# Mutations at the interface between a nanobody and an HNH endonuclease

The target is a bacterial HNH endonuclease, a member of a family of nucleic-acid-cleaving enzymes.

Target sequence: MAKFRPSAELRRALSEQANGRCEYCQCPEAFSPQIFSVEHVIPQSRGGSDDTQNLAFSCQGCNGFKSIRVDALDPATGKRTTLFHPRLHVWAEHFDWDENGQYIIGLTPIGRVTVALLRLNRDYVVNLRKLLVLAGEHPPT

The binder is a nanobody, and both chains are numbered sequentially rather than by an antibody scheme.

Starting sequence: QVQLQESGGGLVQAGGSLRLSCAVSGIIFADYRMYWYRQAPGKQRELVAIITPGDDTTYADSAKGRFTISRDNTKNTVYLQMDNLKPEDTAVYYCNAKRGRTQYWGQGTQVTVSS

In silico complex, binder last:
Amino acid sequence: MAKFRPSAELRRALSEQANGRCEYCQCPEAFSPQIFSVEHVIPQSRGGSDDTQNLAFSCQGCNGFKSIRVDALDPATGKRTTLFHPRLHVWAEHFDWDENGQYIIGLTPIGRVTVALLRLNRDYVVNLRKLLVLAGEHPPT
Amino acid sequence: QVQLQESGGGLVQAGGSLRLSCAVSGIIFADYRMYWYRQAPGKQRELVAIITPGDDTTYADSAKGRFTISRDNTKNTVYLQMDNLKPEDTAVYYCNAKRGRTQYWGQGTQVTVSS
């Protein structure tokens, strides 16, 4: 299987579409010590294509926790539920920020399973959000 | 002008029930996510429950199994049914309406649960 290597142009286009933010945790790349990457939403190991409709701009943490998974059990309903798909779903329909902008709240089954599985409130990201709120750079518009 | 008016608070004995209402005017109510928060004296305000325009609900751990949020878009009203109340549920309860970056808060209603 040929290794997927997105062009610089493709990466730039996806980054611009995402306003420079991870499409799962909304962390801005500009304030991250690591570059973000173009990642498959449906992994190649599960038959995912290289089409842009299956690609997302993602930080390395979210990609790592997501791994090859595409669903999880929603603790509120007990039902197996798909993860958030940046090309099919609208982020604001499934997630909100808590009152202080520090934590992501899952609003729907999709939101809840994604928060839990990708660990969208892991310590490093919450700490970054705290600093960005003080700087007037968070939450995103 | 936007108004959020909570009602239904009061004094109740432990194990009892209350139903809070929040009547909303001045917005397209059906478009807003509706929240209940509470704040006990000396504590930070905390989330209790959320209901989306699509009627998905999310509860804080302290509310699960005892509280039920619902909405009636024909009456522009969100409700919080609180059952099996405990003294630690004593707080001022606030409703909040949010869409995008826009949000509005009610004035709050006091709930007091005696042992």
């Amino acid at each position: 299987m040929a290794k997927f290597r997105p062009s610089a142009e493709l990466r730039r286009a996806l980054s611009e579409q995402a306003n420079g933010r991870c499409e799962y945790c909304q962390c801005p790349e500009a304030f991250s010590p690591q570059i973000f990457s173009v990642e498959h939403v449906i992994p190649q190991s599960r038959g995912g294509s290289d089409d842009t409709q299956n690609l997302a701009f993602s930080c390395q943490g979210c990609n790592g926790f997501k791994s090859i998974r595409v669903d999880a059990l929603d603790p509120a309903t007990g039902k197996r539920t798909t993860l958030f798909h940046p090309r099919l779903h609208v982020w604001a329909e499934h997630f909100d920020w808590d009152e202080n902008g520090q934590y992501i709240i899952g609003l729907t089954p999709i939101g809840r399973v994604t928060v839990a599985l990708l660990r969208l409130n892991r310590d490093y990201v919450v700490n970054l959000r705290k600093l960005l709120v003080l700087a007037g750079e968070h939450p995103p518009t | 002008q936007v108004q959020l008016q909570e009602s239904g608070g009061g004094l109740v004995q432990a194990g009892g029930s209350l139903r809070l209402s929040c009547a909303v005017s001045g917005i397209i109510f059906a478009d807003y996510r509706m929240y209940w928060y509470r704040q006990a004296p000396g504590k930070q305000r905390e989330l209790v429950a959320i209901i989306t325009p699509g009627d998905d609900t999310t509860y804080a751990d302290s509310a699960k199994g005892r509280f039920t949020i619902s909405r009636d878009n024909t009456k522009n009203t969100v409700y919080l049914q609180m059952d099996n109340l405990k003294p630690e549920d004593t707080a001022v309860y606030y409703c909040n309406a949010k869409r995008g970056r826009t949000q509005y808060w009610g004035q709050g209603t006091q709930v007091t649960v005696s042992s």

The site lies toward the target's C-terminus, where short strands present the acidic Asp96 and the hydrophobic Ile105, flanked by loops bearing Glu99 and Leu107 and a helix bearing Arg112. In the starting design, the binder's Arg33, Tyr35 and Lys98 converge on Asp96, while its CDR2 lies along the target from Ile105 to Arg112.

All structures and binding outcomes described here are model outputs, not measurements. Each variant is compared with the parent sequence, the best design up to that point. Mutations always refer to the binder.

## The strand face and its borders

The Tyr35Phe/Arg101Leu variant shows reduced predicted binding to the target. In CDR1, Phe35 lacks the hydroxyl that bonded to the target's Asp96 and only grazes Asp96 and Ile105, although the binder's Lys98 gains a hydrogen bond to the target's Trp97 backbone. In CDR3, Leu101 keeps the arginine's contact with the target's Thr141 and adds Pro139. These mixed changes do not clearly explain the decline.

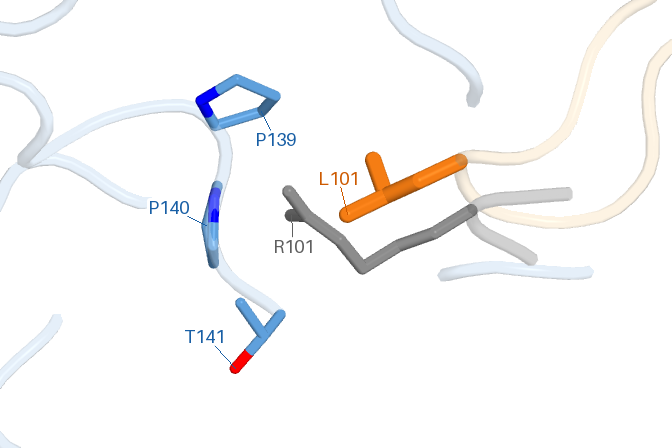
Arg101Leu near the target's Pro139, Pro140 and Thr141, with the old side chain gray, the new one orange and target residues blue. Dashes in these pictures mark polar contacts in a single prediction; only those that persist from model to model count as bonds in the text.

Our model suggests that Tyr35Ser/Thr58Ile severely hinders recognition of the target, and it finds no reliable docking arrangement. Serine is probably too short to reach Asp96. Isoleucine, in CDR2, cannot reproduce the hydrogen bonds from Thr58 to the target's Gly106 backbone and Arg112. Either change could be responsible.

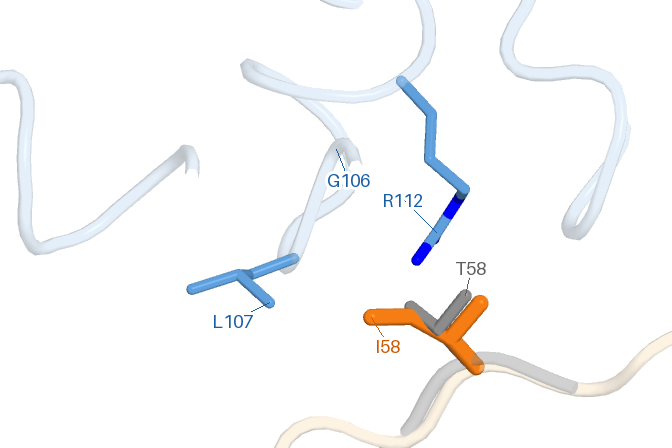
Thr58Ile beside the target's Gly106, Leu107 and Arg112.

Should the binder carry Ile50Val/Arg101Leu, its affinity for the target is predicted to rise. Val50, in CDR2, still rests on the target's Leu107 but gives up Ile105, and Leu101 has no persistent contact. The binder's Arg33 stops packing on Asp96 but keeps its salt bridge. New packing joins the binder's Tyr37, Leu47 and Thr58 to the target's Glu99, Ile105 and Gly106, respectively, so the smaller valine may let the surfaces settle together. This variant becomes the parent sequence.

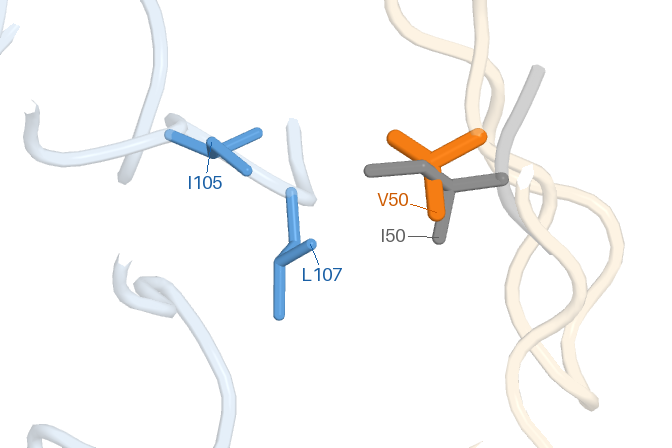
Ile50Val beside the target's Ile105 and Leu107.

## CDR1 and the surroundings of Asp96

The complex between the target and the Arg33Lys/Asp56Met/Thr58Gln variant is predicted to hold together far less tightly than the parent complex, and its geometry is uncertain. Arg33 had combined its salt bridge with a hydrogen bond to the target's Ala92 backbone and packing on Leu107. Lysine keeps the charge but lacks the branched guanidinium group that can serve several partners. The longer residues at 56 and 58 may also disturb CDR2.

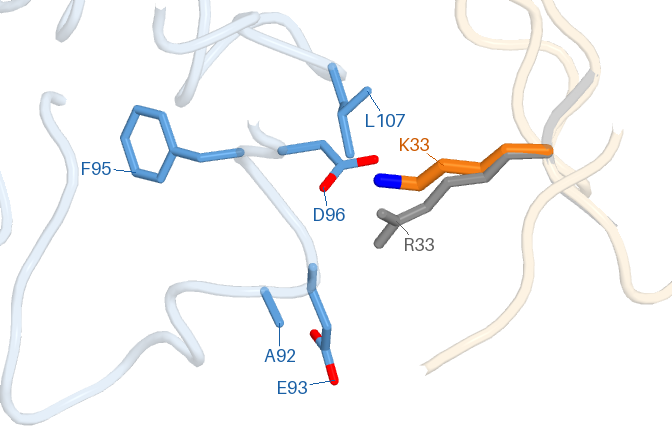
Arg33Lys, overlaid on the parent pose, near the target's Ala92, Asp96 and Leu107.

In the Arg33Phe/Tyr35Phe variant, the modelled association with the target is much weaker than in the parent sequence, with no dependable pose. Neither phenyl ring can donate a hydrogen bond, which plausibly leaves the target's Asp96 carboxylate short of polar partners.

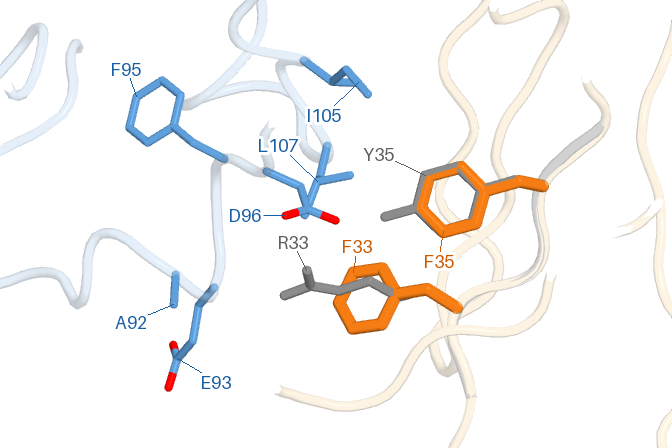
Arg33Phe/Tyr35Phe, overlaid on the parent pose, near the target's Ala92, Asp96, Ile105 and Leu107.

The Arg33Tyr/Val50Phe variant shows sharply reduced predicted binding, and the model cannot place it with confidence. Tyrosine offers a hydroxyl but no charge for Asp96, while phenylalanine may overfill the space that valine occupies against the target's Leu107.

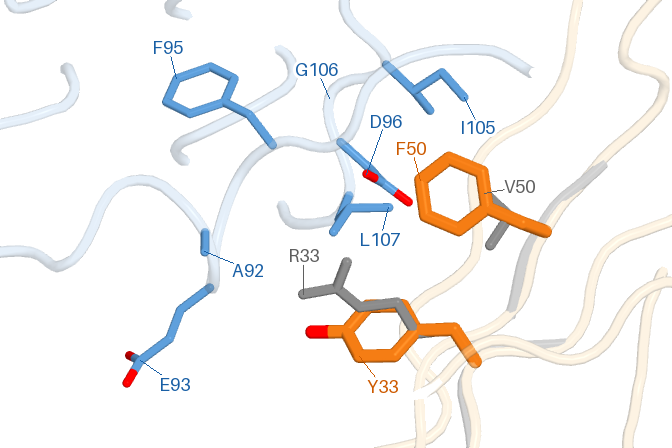
Arg33Tyr/Val50Phe, overlaid on the parent pose, near the target's Asp96, Ile105 and Leu107.

## CDR2 and the segment from Gly106 to Arg112

Our model suggests that Asp56Thr/Thr58Ile greatly hinders recognition, leaving the binding mode unresolved. Asp56 had only packed against the target's Thr108, whereas Thr58 both packed on and hydrogen-bonded to Gly106 and Arg112. Isoleucine at 58 is shared with an earlier poor variant, which casts suspicion on it without isolating it.

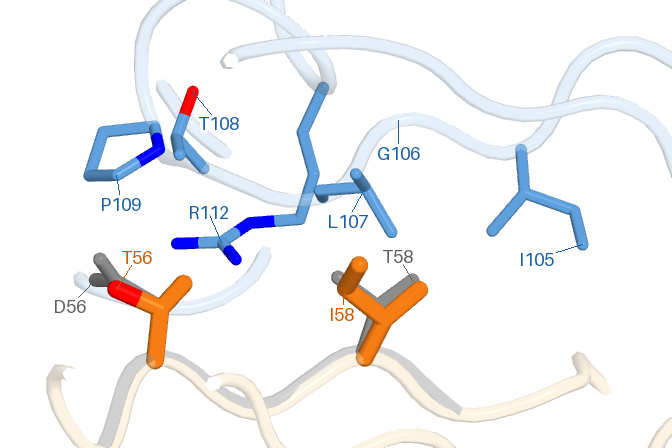
Thr58Ile/Asp56Thr, overlaid on the parent pose, near the target's Gly106, Thr108 and Arg112.

Should the binder carry Tyr35Phe/Thr58Arg, its computed affinity falls steeply, and no convincing complex emerges. Besides the loss of the Tyr35 hydroxyl, a long cationic side chain replaces a compact threonine next to the target's Arg112, where crowding and charge repulsion are both plausible.

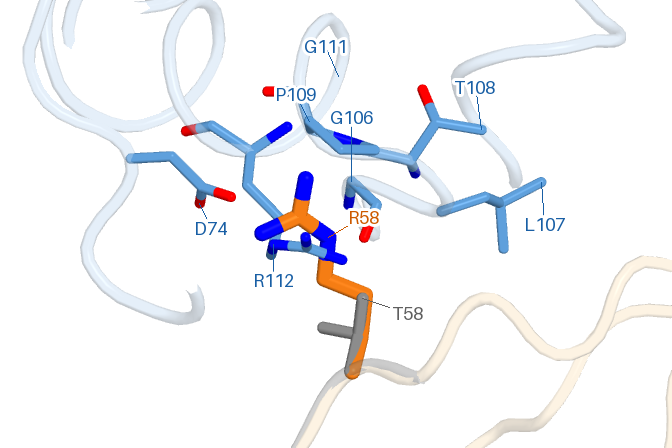
Thr58Arg, overlaid on the parent pose, near the target's Gly106, Leu107 and Arg112.

The complex with the Tyr35Asn/Asp56Leu variant is expected to be far looser than the parent complex, and its orientation is undetermined. Asparagine is polar but lacks the reach and bulk of the ring that faced Asp96. Leucine removes a negative charge near the target's Thr108 and Arg112, which may also matter.

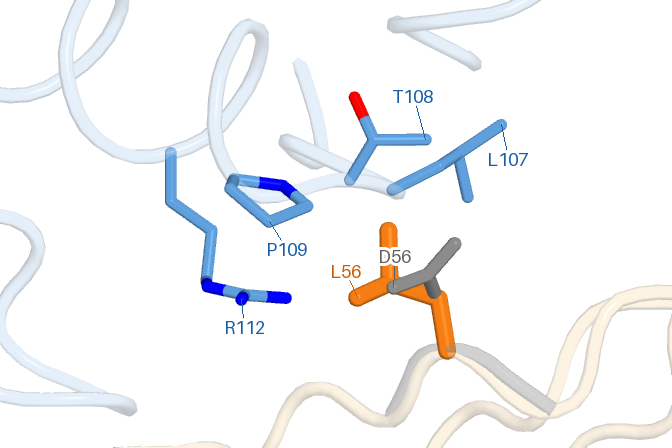
Asp56Leu, overlaid on the parent pose, near the target's Thr108, Pro109 and Arg112.

In the Thr58Val/Lys98Leu variant, predicted binding is much weaker than in the parent sequence, again without a trustworthy pose. Valine mimics threonine's shape without its hydroxyl, and leucine cannot form the salt bridge that Lys98, in CDR3, made with the target's Asp96. Nonpolar bulk apparently cannot replace both sets of polar interactions.

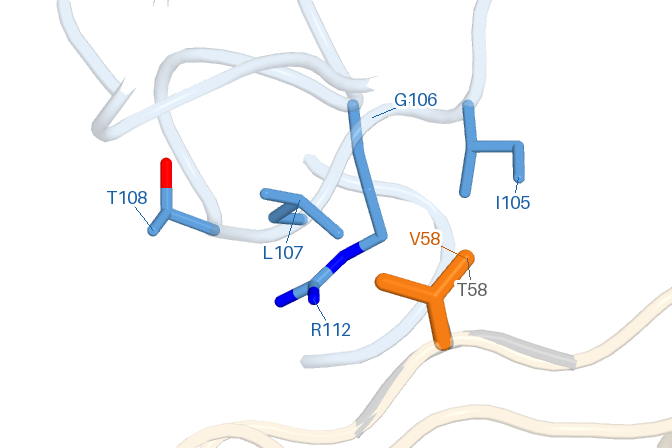
Thr58Val, overlaid on the parent pose, near the target's Gly106, Leu107 and Arg112.

## The patch at Ile105 and Leu107 and its polar neighbours

The Ala30Ser/Val50Ile/Thr102Val variant shows reduced predicted binding. Binder positions 30 and 102 make no lasting target contact before or after mutation. Ile50 still meets Leu107, but the packing of the binder's Tyr37, Leu47 and Thr58 on the target's Glu99, Ile105 and Gly106 disappears. These contacts arrived with Val50, suggesting that one extra carbon here holds the surfaces apart.

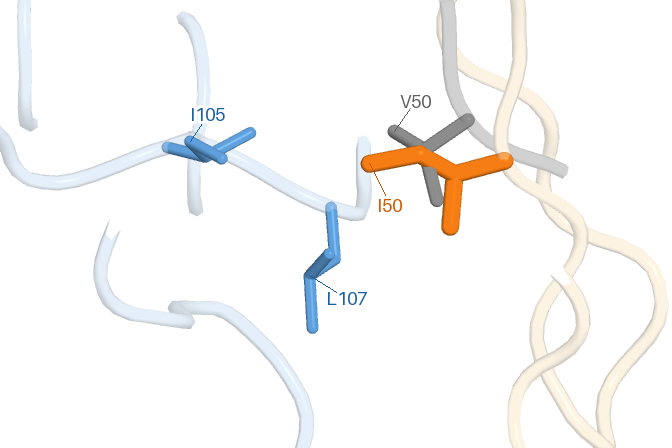
Val50Ile beside the target's Ile105 and Leu107.

Our model suggests that Arg33Thr/Lys98Arg strongly hinders recognition, and it settles on no credible arrangement. Both original residues formed salt bridges with the target's Asp96. Arginine at 98 preserves one charge, but evidently does not make up for a short, neutral residue at 33, and may itself fit poorly.

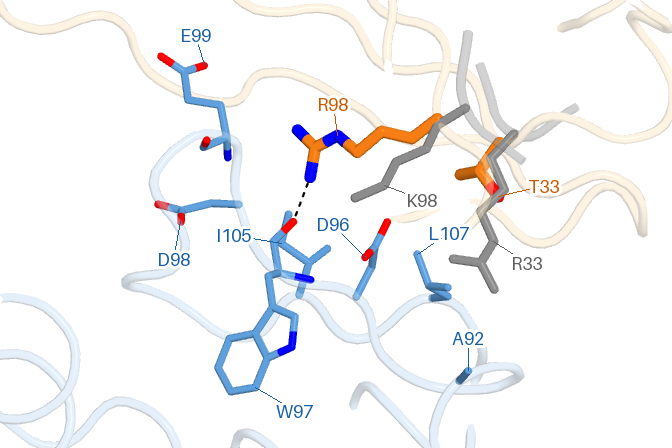
Lys98Arg/Arg33Thr near the target's Ala92, Asp96, Trp97 and Leu107.

Should the binder carry Arg33His/Val50Leu, its affinity is expected to fall markedly. His33 merely brushes the target's Leu107, losing the arginine's bonds to Ala92 and Asp96. Leu50 keeps its contact with Leu107, but the binder's Tyr37 and Thr58 no longer pack on the target's Glu99 and Gly106, much as with Ile50. A hydrogen bond from Lys98 to the target's Trp97 backbone and packing of Leu101 on Pro139 do not compensate.

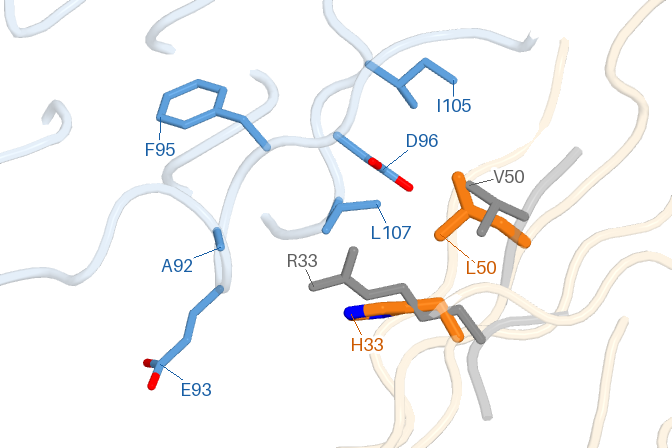
Arg33His/Val50Leu near the target's Ala92, Asp96, Ile105 and Leu107.

The complex with the Tyr35Met/Asp56Ala variant is computed to be far less stable than the parent complex, with no well-defined structure. Methionine supplies neither a rigid ring nor a hydrogen bond donor for Asp96, and alanine offers less surface to the target's Thr108. Their separate costs are unknown.

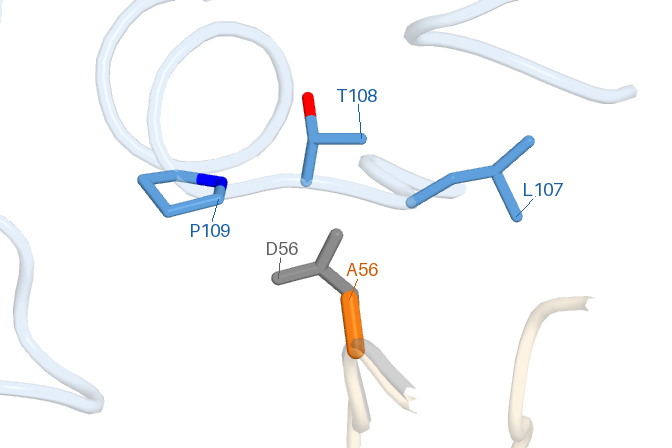
Asp56Ala, overlaid on the parent pose, near the target's Leu107, Thr108 and Pro109.

In the Val50Leu/Thr58Met variant, the predicted association is much weaker than in the parent sequence, and placement is unreliable. Both mutations enlarge side chains facing the target's Gly106 and Leu107, and methionine lacks the threonine hydroxyl, so crowding may compound the loss of hydrogen bonds.

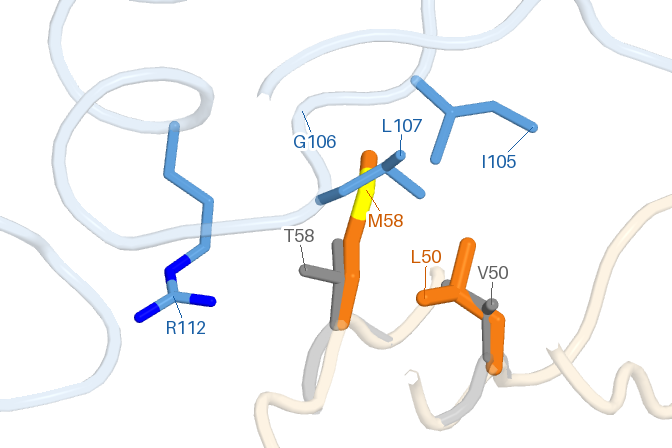
Thr58Met/Val50Leu, overlaid on the parent pose, near the target's Gly106, Leu107 and Arg112.

## Position 35 and the rim of the interface

The Tyr35Phe/Asp55Gly variant shows improved predicted binding and becomes the parent sequence. As before, Phe35 trades the hydrogen bond to Asp96 for glancing contact with Asp96 and Ile105, while the binder's Lys98 bonds to the target's Trp97 backbone. Position 55 has no stable contact as either residue, though glycine may ease the CDR2 turn. The Tyr35 hydroxyl is thus dispensable in this background, but the contacts do not establish which mutation brings the gain.

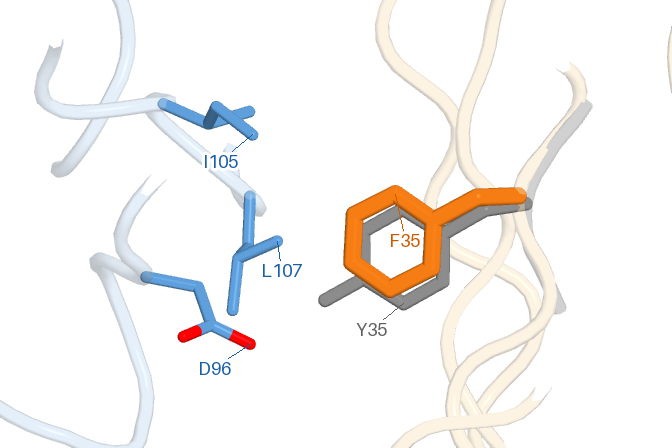
Tyr35Phe beside the target's Asp96, Ile105 and Leu107.

Our model suggests that Phe35Arg/Thr52Arg severely hinders recognition, and it yields no secure pose. Phe35 had lightly touched the target's Asp96 and Ile105, and Thr52, in CDR2, had rested on Leu107. Although acidic residues lie nearby, two long charged side chains probably suit this hydrophobic patch poorly.

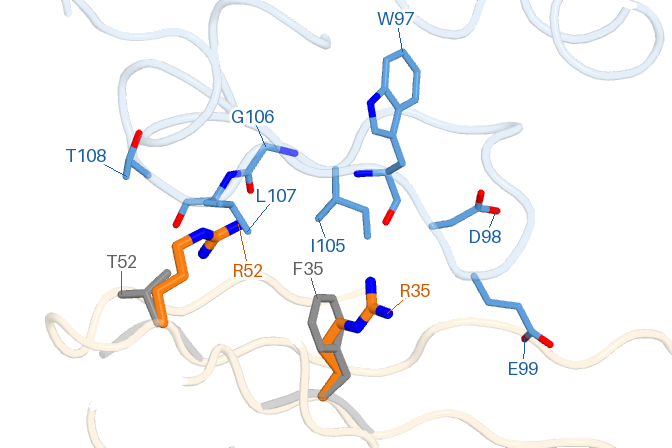
Phe35Arg/Thr52Arg, overlaid on the parent pose, near the target's Glu99, Ile105 and Leu107.

Should the binder carry Ala30Ser/Arg99Glu/Thr102Val, its modelled affinity rises, and these mutations are retained. None of the three positions contacts the target steadily, before or after, but the binder's Gln103 gains a hydrogen bond to the backbone of the target's Glu99. The effect is presumably indirect, perhaps through the shape or charge of CDR3. Ala30Ser and Thr102Val earlier accompanied a decline, which points toward Arg99Glu without proving its role.

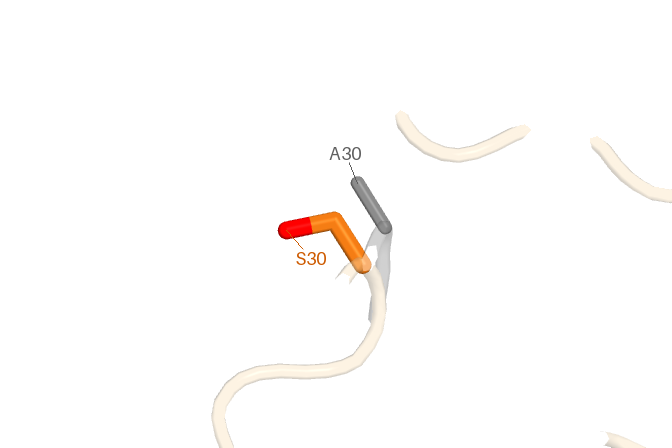
Ala30Ser, with no target residue close enough to be drawn.

## What the target wants from a binder

The best design overall carries Ala30Ser/Tyr35Phe/Ile50Val/Asp55Gly/Arg99Glu/Arg101Leu/Thr102Val. It is predicted to bind far better than the starting design, through a confidently modelled interface.

Final sequence: QVQLQESGGGLVQAGGSLRLSCAVSGIIFSDYRMFWYRQAPGKQRELVAVITPGGDTTYADSAKGRFTISRDNTKNTVYLQMDNLKPEDTAVYYCNAKEGLVQYWGQGTQVTVSS

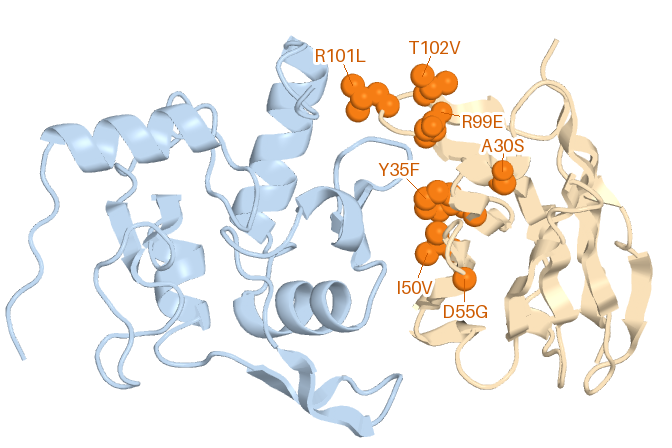
The final complex, with the target pale blue, the binder pale orange and side chains that differ from the start shown as orange spheres.

The predictions favor a pair of positive charges at the target's Asp96: the binder's Arg33, which also reaches Ala92 and Leu107, and Lys98, which also bonds to the Trp97 backbone. They likewise favor a small hydroxyl-bearing residue, threonine, at binder position 58, for the target's Gly106 and Arg112, supported by a hydrogen bond from the binder's Thr57 backbone to Arg112.

Between these polar anchors, the modelled preference is for close packing without excess bulk. The binder's Val50 and Thr52 cover Leu107, while Leu47 and an aromatic ring at 35, finally phenylalanine, cover Ile105. At the rim, the target's Glu99 forms a salt bridge with framework Arg45 and also meets the binder's Tyr37, Gln103 and Trp105, while Leu101 lies on the target's Pro139 and Thr141.

The predictions disfavor replacing Arg33, Thr58 or Lys98, enlarging position 50, removing the ring at 35, and placing arginine against the hydrophobic patch. Variants that replace Asp56 also fare poorly, although it makes no steady contact in the final complex. Because every variant combines mutations, these preferences rest on recurring patterns rather than on isolated effects.